# A minibinder interface with a Methanomassiliicoccus transcriptional repressor

The target is a transcriptional repressor from Methanomassiliicoccus, or possibly one domain of it. Its site combines helices and loops, with aromatic and aliphatic side chains lying beside charged ones.

Target sequence: MAVNIKRWTRQLKTIIDIVYLSNVHLTADEIYLEARKVLPNISLGTVYRNLNKLKAQGMISEVPKGQLSTYAKHPDTNAHFECIECHRLYCVPYDMSLYDLSKKSGFQVHRCSLTMSGICKECEENSAEH

Starting minibinder, 76 residues: GEEEAYSLLDELMELGKQGRADEQYFLVKERLEKAIRELKSARKRKVFKQLLKTAEYHSPEGVIRKRRAARRSGHQ

Predicted structure:
Amino acid sequence: MAVNIKRWTRQLKTIIDIVYLSNVHLTADEIYLEARKVLPNISLGTVYRNLNKLKAQGMISEVPKGQLSTYAKHPDTNAHFECIECHRLYCVPYDMSLYDLSKKSGFQVHRCSLTMSGICKECEENSAEH
Amino acid sequence: GEEEAYSLLDELMELGKQGRADEQYFLVKERLEKAIRELKSARKRKVFKQLLKTAEYHSPEGVIRKRRAARRSGHQ
């Protein structure tokens, strides 16, 4: 049986697992370091090529953070928590239905987002150790 | 197995991007759901459940068709 779609290489499978199991946005370098734990010979160039392929396929989201890009599953959640200490951007499990928002608001809603700020649990624990 | 799940995921993504929300789309989705349930790795099942949601996101007509069918059933 001929497969209609692209080949799922070990590299693609590894990278999508890393992104889809993460609860934070990851930079390409962070993904690369995790990927090397499974694929010791993977290059950063290969990581970028696979991230671009997954983004073009609509399977991951690229979100800028300063001068770097970060990556998350697609669609990225429409709710995030940014830690003001460590600056990590956590994905908040918050399901908003654009259909329901459109019905409730009376508008045709195409996009919605929520961002919260504070101090994450890891940073709170580090402070408490003082 | 896992290779079947990847193949069905790619097919579902492609059908959704074409705007298809027909019987073939839902047949492929049902087959993917079954393939996911049969995966031995809990970690892979978790990843594929999320990938299924990603594929569903790319098919807004499929969502609309489901909502219209549920509304017409009205009995619930």

Binder helix 1 meets target I5, W8, K13, Q57 and M59, while helix 3 meets target I16, D17, Y20, L21, G58 and K73 to P75. All structures here are computed models, and the binding outcomes are predicted from them rather than measured. Residues belong to the binder unless labelled as the target's.

## D10 and the face of helix 3

The first variant combines D10W and T54Y. D10 lies against target I5 and W8, hydrogen bonding to the latter, while T54 bonds to target Y20 and the backbone of target H74. The pair is predicted to be severely damaging. No reliable pose emerges, perhaps because large rings cannot fit where short polar side chains sat.

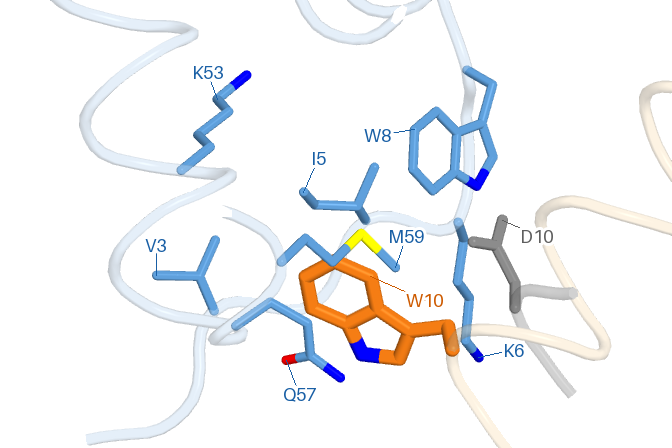
D10W, with the old side chain gray, the new one orange, and target residues including I5, W8 and M59 blue. Only one of the repeated predictions is pictured each time, with dashes for its possible hydrogen bonds; some don't hold up in repeat predictions, and the text doesn't count them.

D10F, R43K and R67M replace the same aspartate, an arginine resting on target L21, and another without a stable contact. This variant is far inferior to the start by the score. F10 retains target I5 but loses target W8, and K43 only grazes target L21. Either loss could contribute, although V47 gains target Y20.

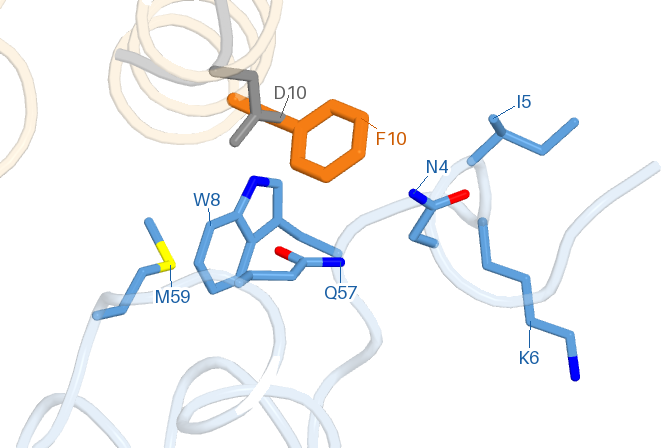
D10F beside target I5, W8, Q57 and M59.

S7H changes a residue with no lasting target contact, and Q50M a glutamine that lies on target Y20 and hydrogen bonds to its backbone and to target K73. The modelled interaction gets stronger, and both substitutions enter the running best. M50 packs against target Y20 and K73, while V47 loses target D17. Since H7 finds no partner, methionine's flexible nonpolar chain is the likelier cause, though it is not tested alone.

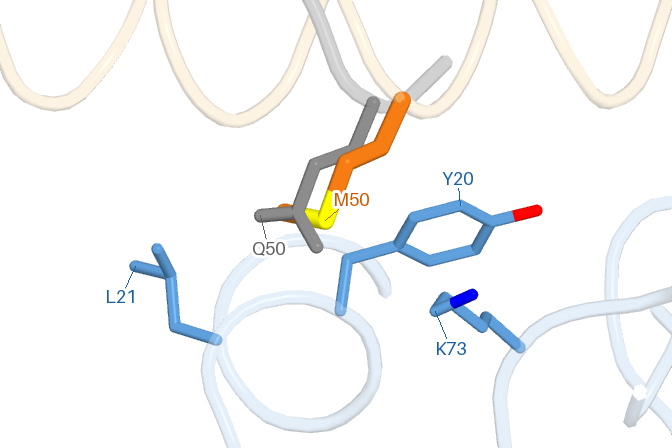
Q50M with target Y20, L21 and K73.

The next variant carries D10T, K44Q and T54P. In the running best, D10 touches target I5, K44 forms a salt bridge with target D17, and T54 links target Y20 and H74. The result is a much poorer predicted binder. T10 bonds to target W8, but the salt bridge disappears, P54 scarcely reaches target Y20, and the pose moves. Proline lacks threonine's hydroxyl and may also distort helix 3.

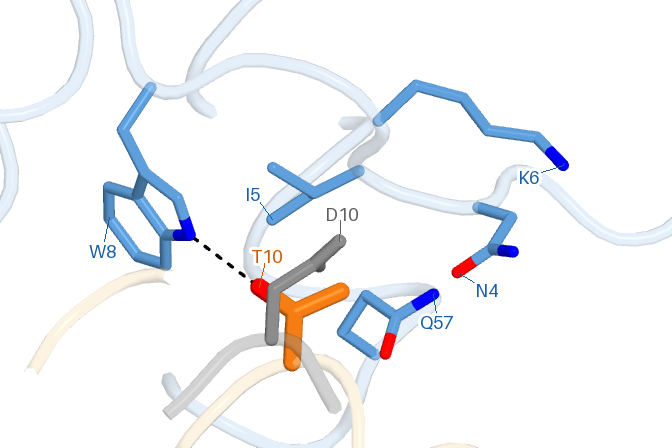
D10T among target N4, I5, W8 and Q57.

D10H and R43T alter the contact with target I5 and an arginine that now pairs with target D17 as well as touching target L21. Together they are predicted to be deleterious. H10 hardly meets target I5, and T43 keeps only target L21. A ring may fit poorly at position 10, though threonine's modest helix propensity at 43 could also matter.

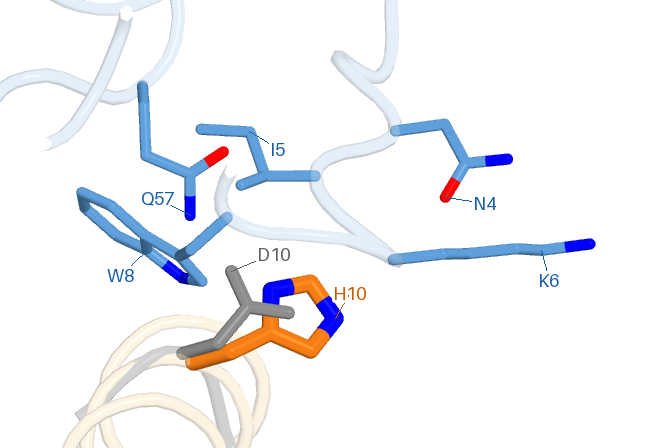
D10H near target I5, K6 and W8.

D10T returns with E14V, replacing the aspartate on target I5 and a glutamate that brushes target N4. The combination is predicted to be neutral and is not retained. T10 hydrogen bonds to target W8 and the backbone of target I5, while V14 rests on target N4. A small polar residue apparently suits position 10, which points toward K44Q or T54P in the earlier variant containing D10T.

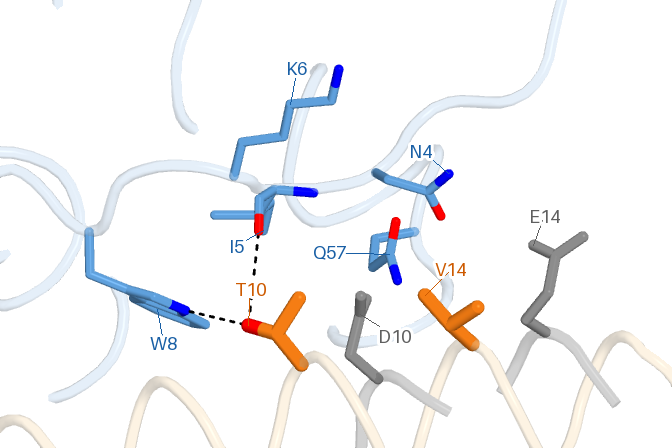
D10T and E14V with target N4, I5 and W8.

## Position 43 and the surrounding scaffold

G16A, R43Q and P60R change two residues without steady target contacts and the arginine engaging target D17 and L21. The set is predicted to be advantageous, and all three are carried forward. Q43 keeps target L21 without the salt bridge, V47 regains target D17, and M50 loses target K73. These contacts do not clearly explain the gain; replacing glycine and proline may stabilize the helices.

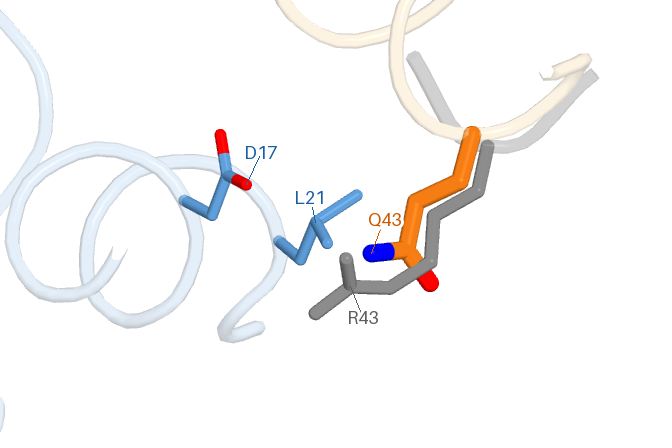
R43Q beside target D17 and L21.

F26R in helix 2 and G62A in helix 3 affect residues that have no consistent partner on the target. Predicted binding is essentially unchanged, so the running best stands. Neither new side chain engages the target, which probably accounts for the tolerance.

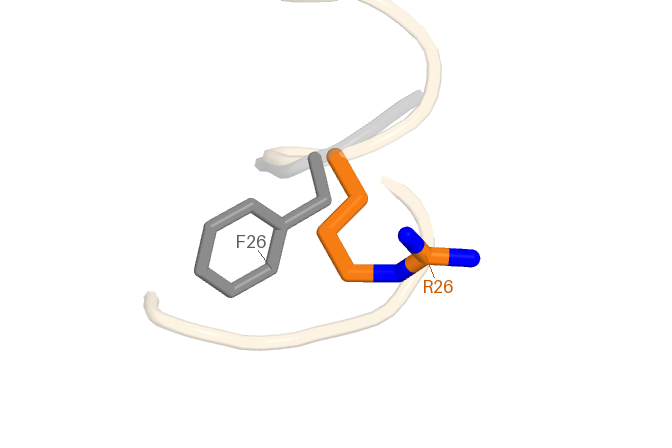
F26R, with no target residue near enough to be drawn.

## Helix 1 and the nonpolar contacts

E3D shortens a residue salt-bridged to target K13, and Y6L replaces a ring lying against target W8 and K13. The modelled interaction gets much weaker. The binder cannot be placed with confidence, so the cause is uncertain: aspartate may fall short of the lysine, or leucine may cover the tryptophan less well than tyrosine.

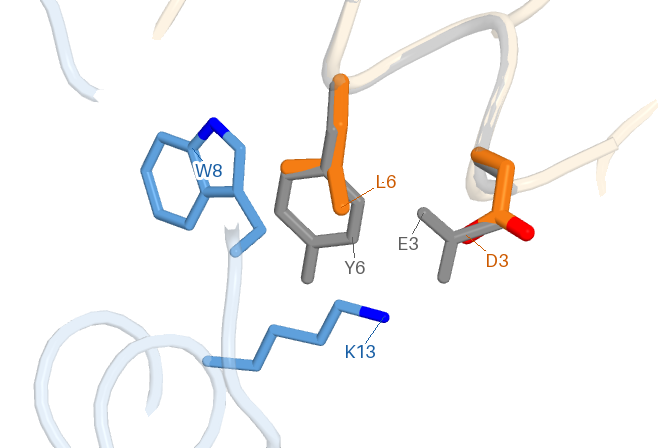
Y6L and E3D, overlaid on the earlier design's pose, with target W8 and K13.

H7S restores the original serine at a position without stable contact, while E14V again replaces the glutamate grazing target N4. The pair is predicted to be tolerated, without gain, and is not kept. Neither new residue holds a target contact. Histidine thus seems dispensable, supporting Q50M as the source of their joint improvement.

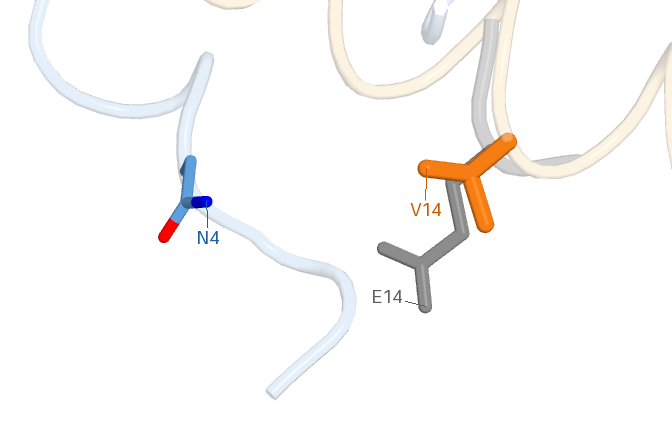
E14V next to target N4.

L9Q, E14D and L51N change that same glutamate and two leucines, L9 on target W8 and M59, and L51 on target I16 and Y20. By the score, the variant is far inferior to the running best. It has no dependable pose. Polar amides plausibly make poor replacements for leucines on these hydrophobic surfaces, although the individual effects are unresolved.

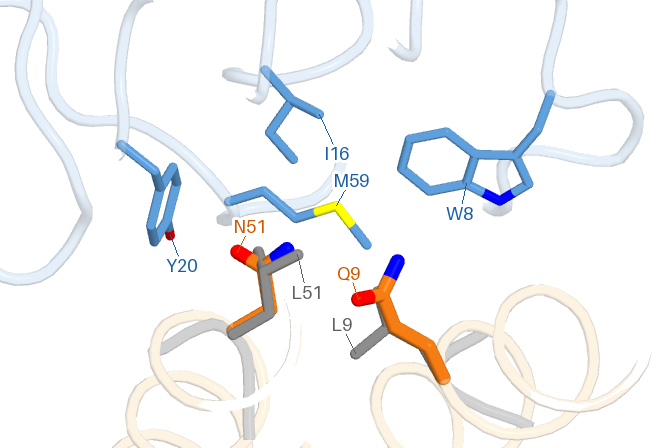
L51N and L9Q, superimposed on the earlier design's pose, with target W8, I16, Y20 and M59.

## Around target Q57, Y20 and H74

K17Q is paired with M50F. K17 hydrogen bonds to the backbone and side chain of target Q57, and M50 sits on target Y20. The outcome is predicted to be neutral, and neither is adopted. In a shifted pose, Q17 preserves the backbone bond and F50 contacts target Y20 and K73, suggesting that each supplies enough of its predecessor's chemistry.

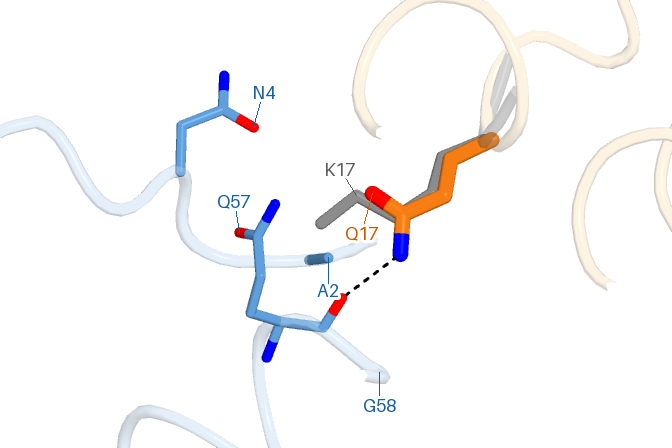
K17Q, with the old binder laid onto the new pose, near target N4, Q57 and G58.

K17S, Q43Y and Y57N replace the lysine bonded to target Q57, the glutamine on target L21, and the tyrosine covering target H74 and P75. A far poorer predicted binder results. The pose changes: S17 disengages, Y43 touches target D17 and L21, and N57 meets target D76 instead of its former partners. Lost reach at 17 and lost aromatic surface at 57 are both plausible causes.

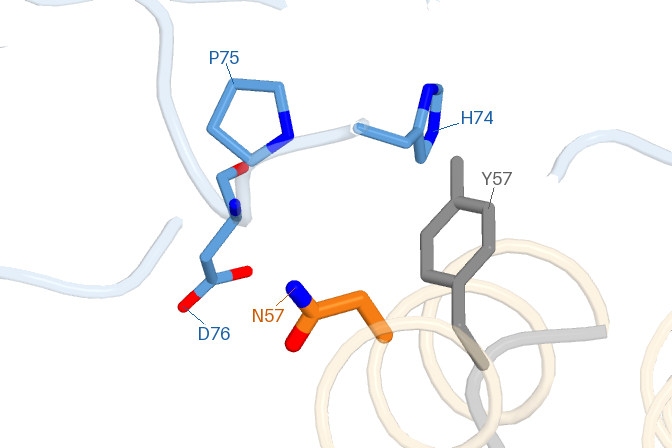
Y57N with target H74, P75 and D76.

D10E lengthens the aspartate, which in the running best touches target I5 and bonds to target W8, while L51Q replaces the leucine on target I16 and Y20. The variant is predicted to be strongly deleterious. E10 keeps that bond and adds one to the backbone of target I5. Q51 retains leucine's neighbours, but K17 trades the backbone of target Q57 for that of target A56, and K46 leaves target L21. Burying an amide at 51 is a likely cost, consistent with the variant containing L51N, though D10E may contribute.

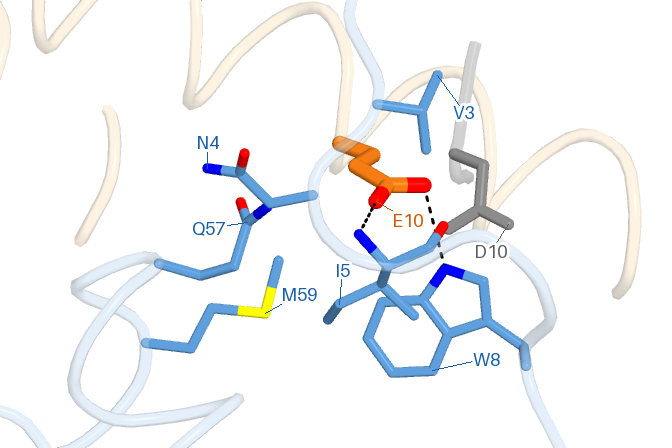
D10E among target N4, I5, W8 and M59.

M13L and T54L exchange the methionine on target M59 and the threonine bonded to target Y20 and H74. The modelled interaction weakens greatly. L13 still meets target M59, and L54 contacts target M59, H74 and P75, but threonine's hydrogen bonds vanish and L9 loses target M59. Added packing, including I64 on target H110, apparently cannot compensate.

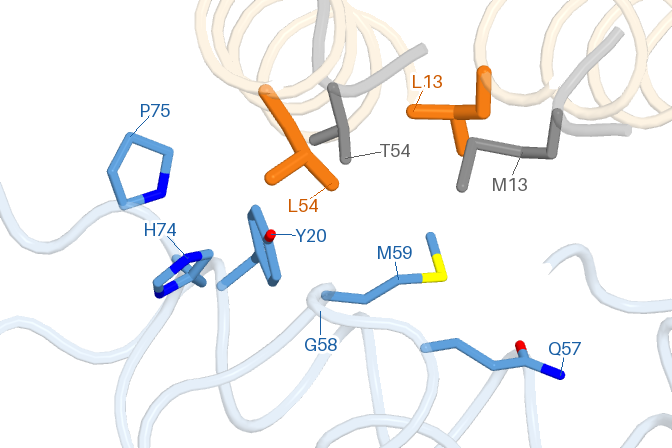
T54L and M13L with target Y20, M59, H74 and P75.

## Around target W8

Y6H, L9Y and D10Y all alter neighbours of target W8, which also touch target K13, M59 and I5, respectively. These substitutions are predicted to be highly damaging. No trustworthy pose is obtained. New rings at 9 and 10 may crowd the tryptophan, while histidine at 6 offers less nonpolar surface.

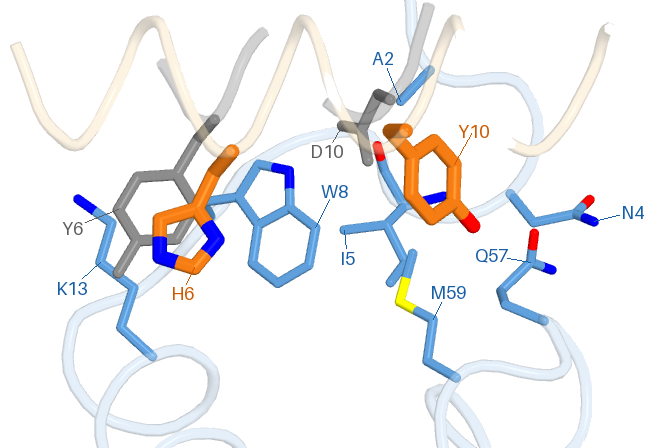
D10Y and Y6H, placed on the earlier design's pose, with target I5, W8, K13 and M59.

## The interface as a whole

The overall best design carries S7H, G16A, R43Q, Q50M and P60R. It is a far better predicted binder than the start, with a confidently modelled interface.

Final sequence: GEEEAYHLLDELMELAKQGRADEQYFLVKERLEKAIRELKSAQKRKVFKMLLKTAEYHSREGVIRKRRAARRSGHQ

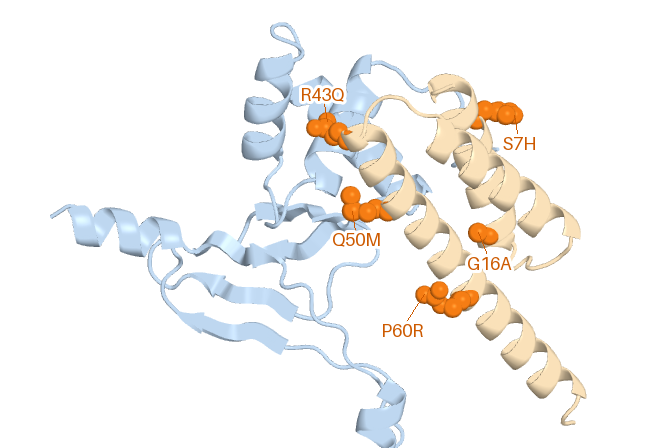
The final complex, with the target pale blue, the binder pale orange, and side chains differing from the start as orange spheres.

The predictions favor two helices presenting nonpolar side chains bordered by hydrogen bonds. On helix 1, Y6, L9 and M13 cover target W8 and M59, while E2 and E3 pair with target K13. Position 10 appears to suit a small polar residue, aspartate or threonine, and position 17 a long hydrogen bond donor, lysine or glutamine, that reaches target Q57.

On helix 3, they favor methionine or phenylalanine at 50 and leucine at 51 against target Y20, threonine at 54 linking target Y20 and H74, and tyrosine at 57 over target H74 and P75. Q43, K46 and V47 cover target L21, and K44 pairs with target D17; position 43 need not be charged. Replacing glycine and proline within the helices may help, but does not always.

The changes to avoid, by these predictions, are rings at 10, polar amides in place of the interface leucines, loss of threonine at 54, and the shortened side chains tried at 3, 6, 17 (serine) and 57. Because every variant combines substitutions, these preferences for single positions remain inferences.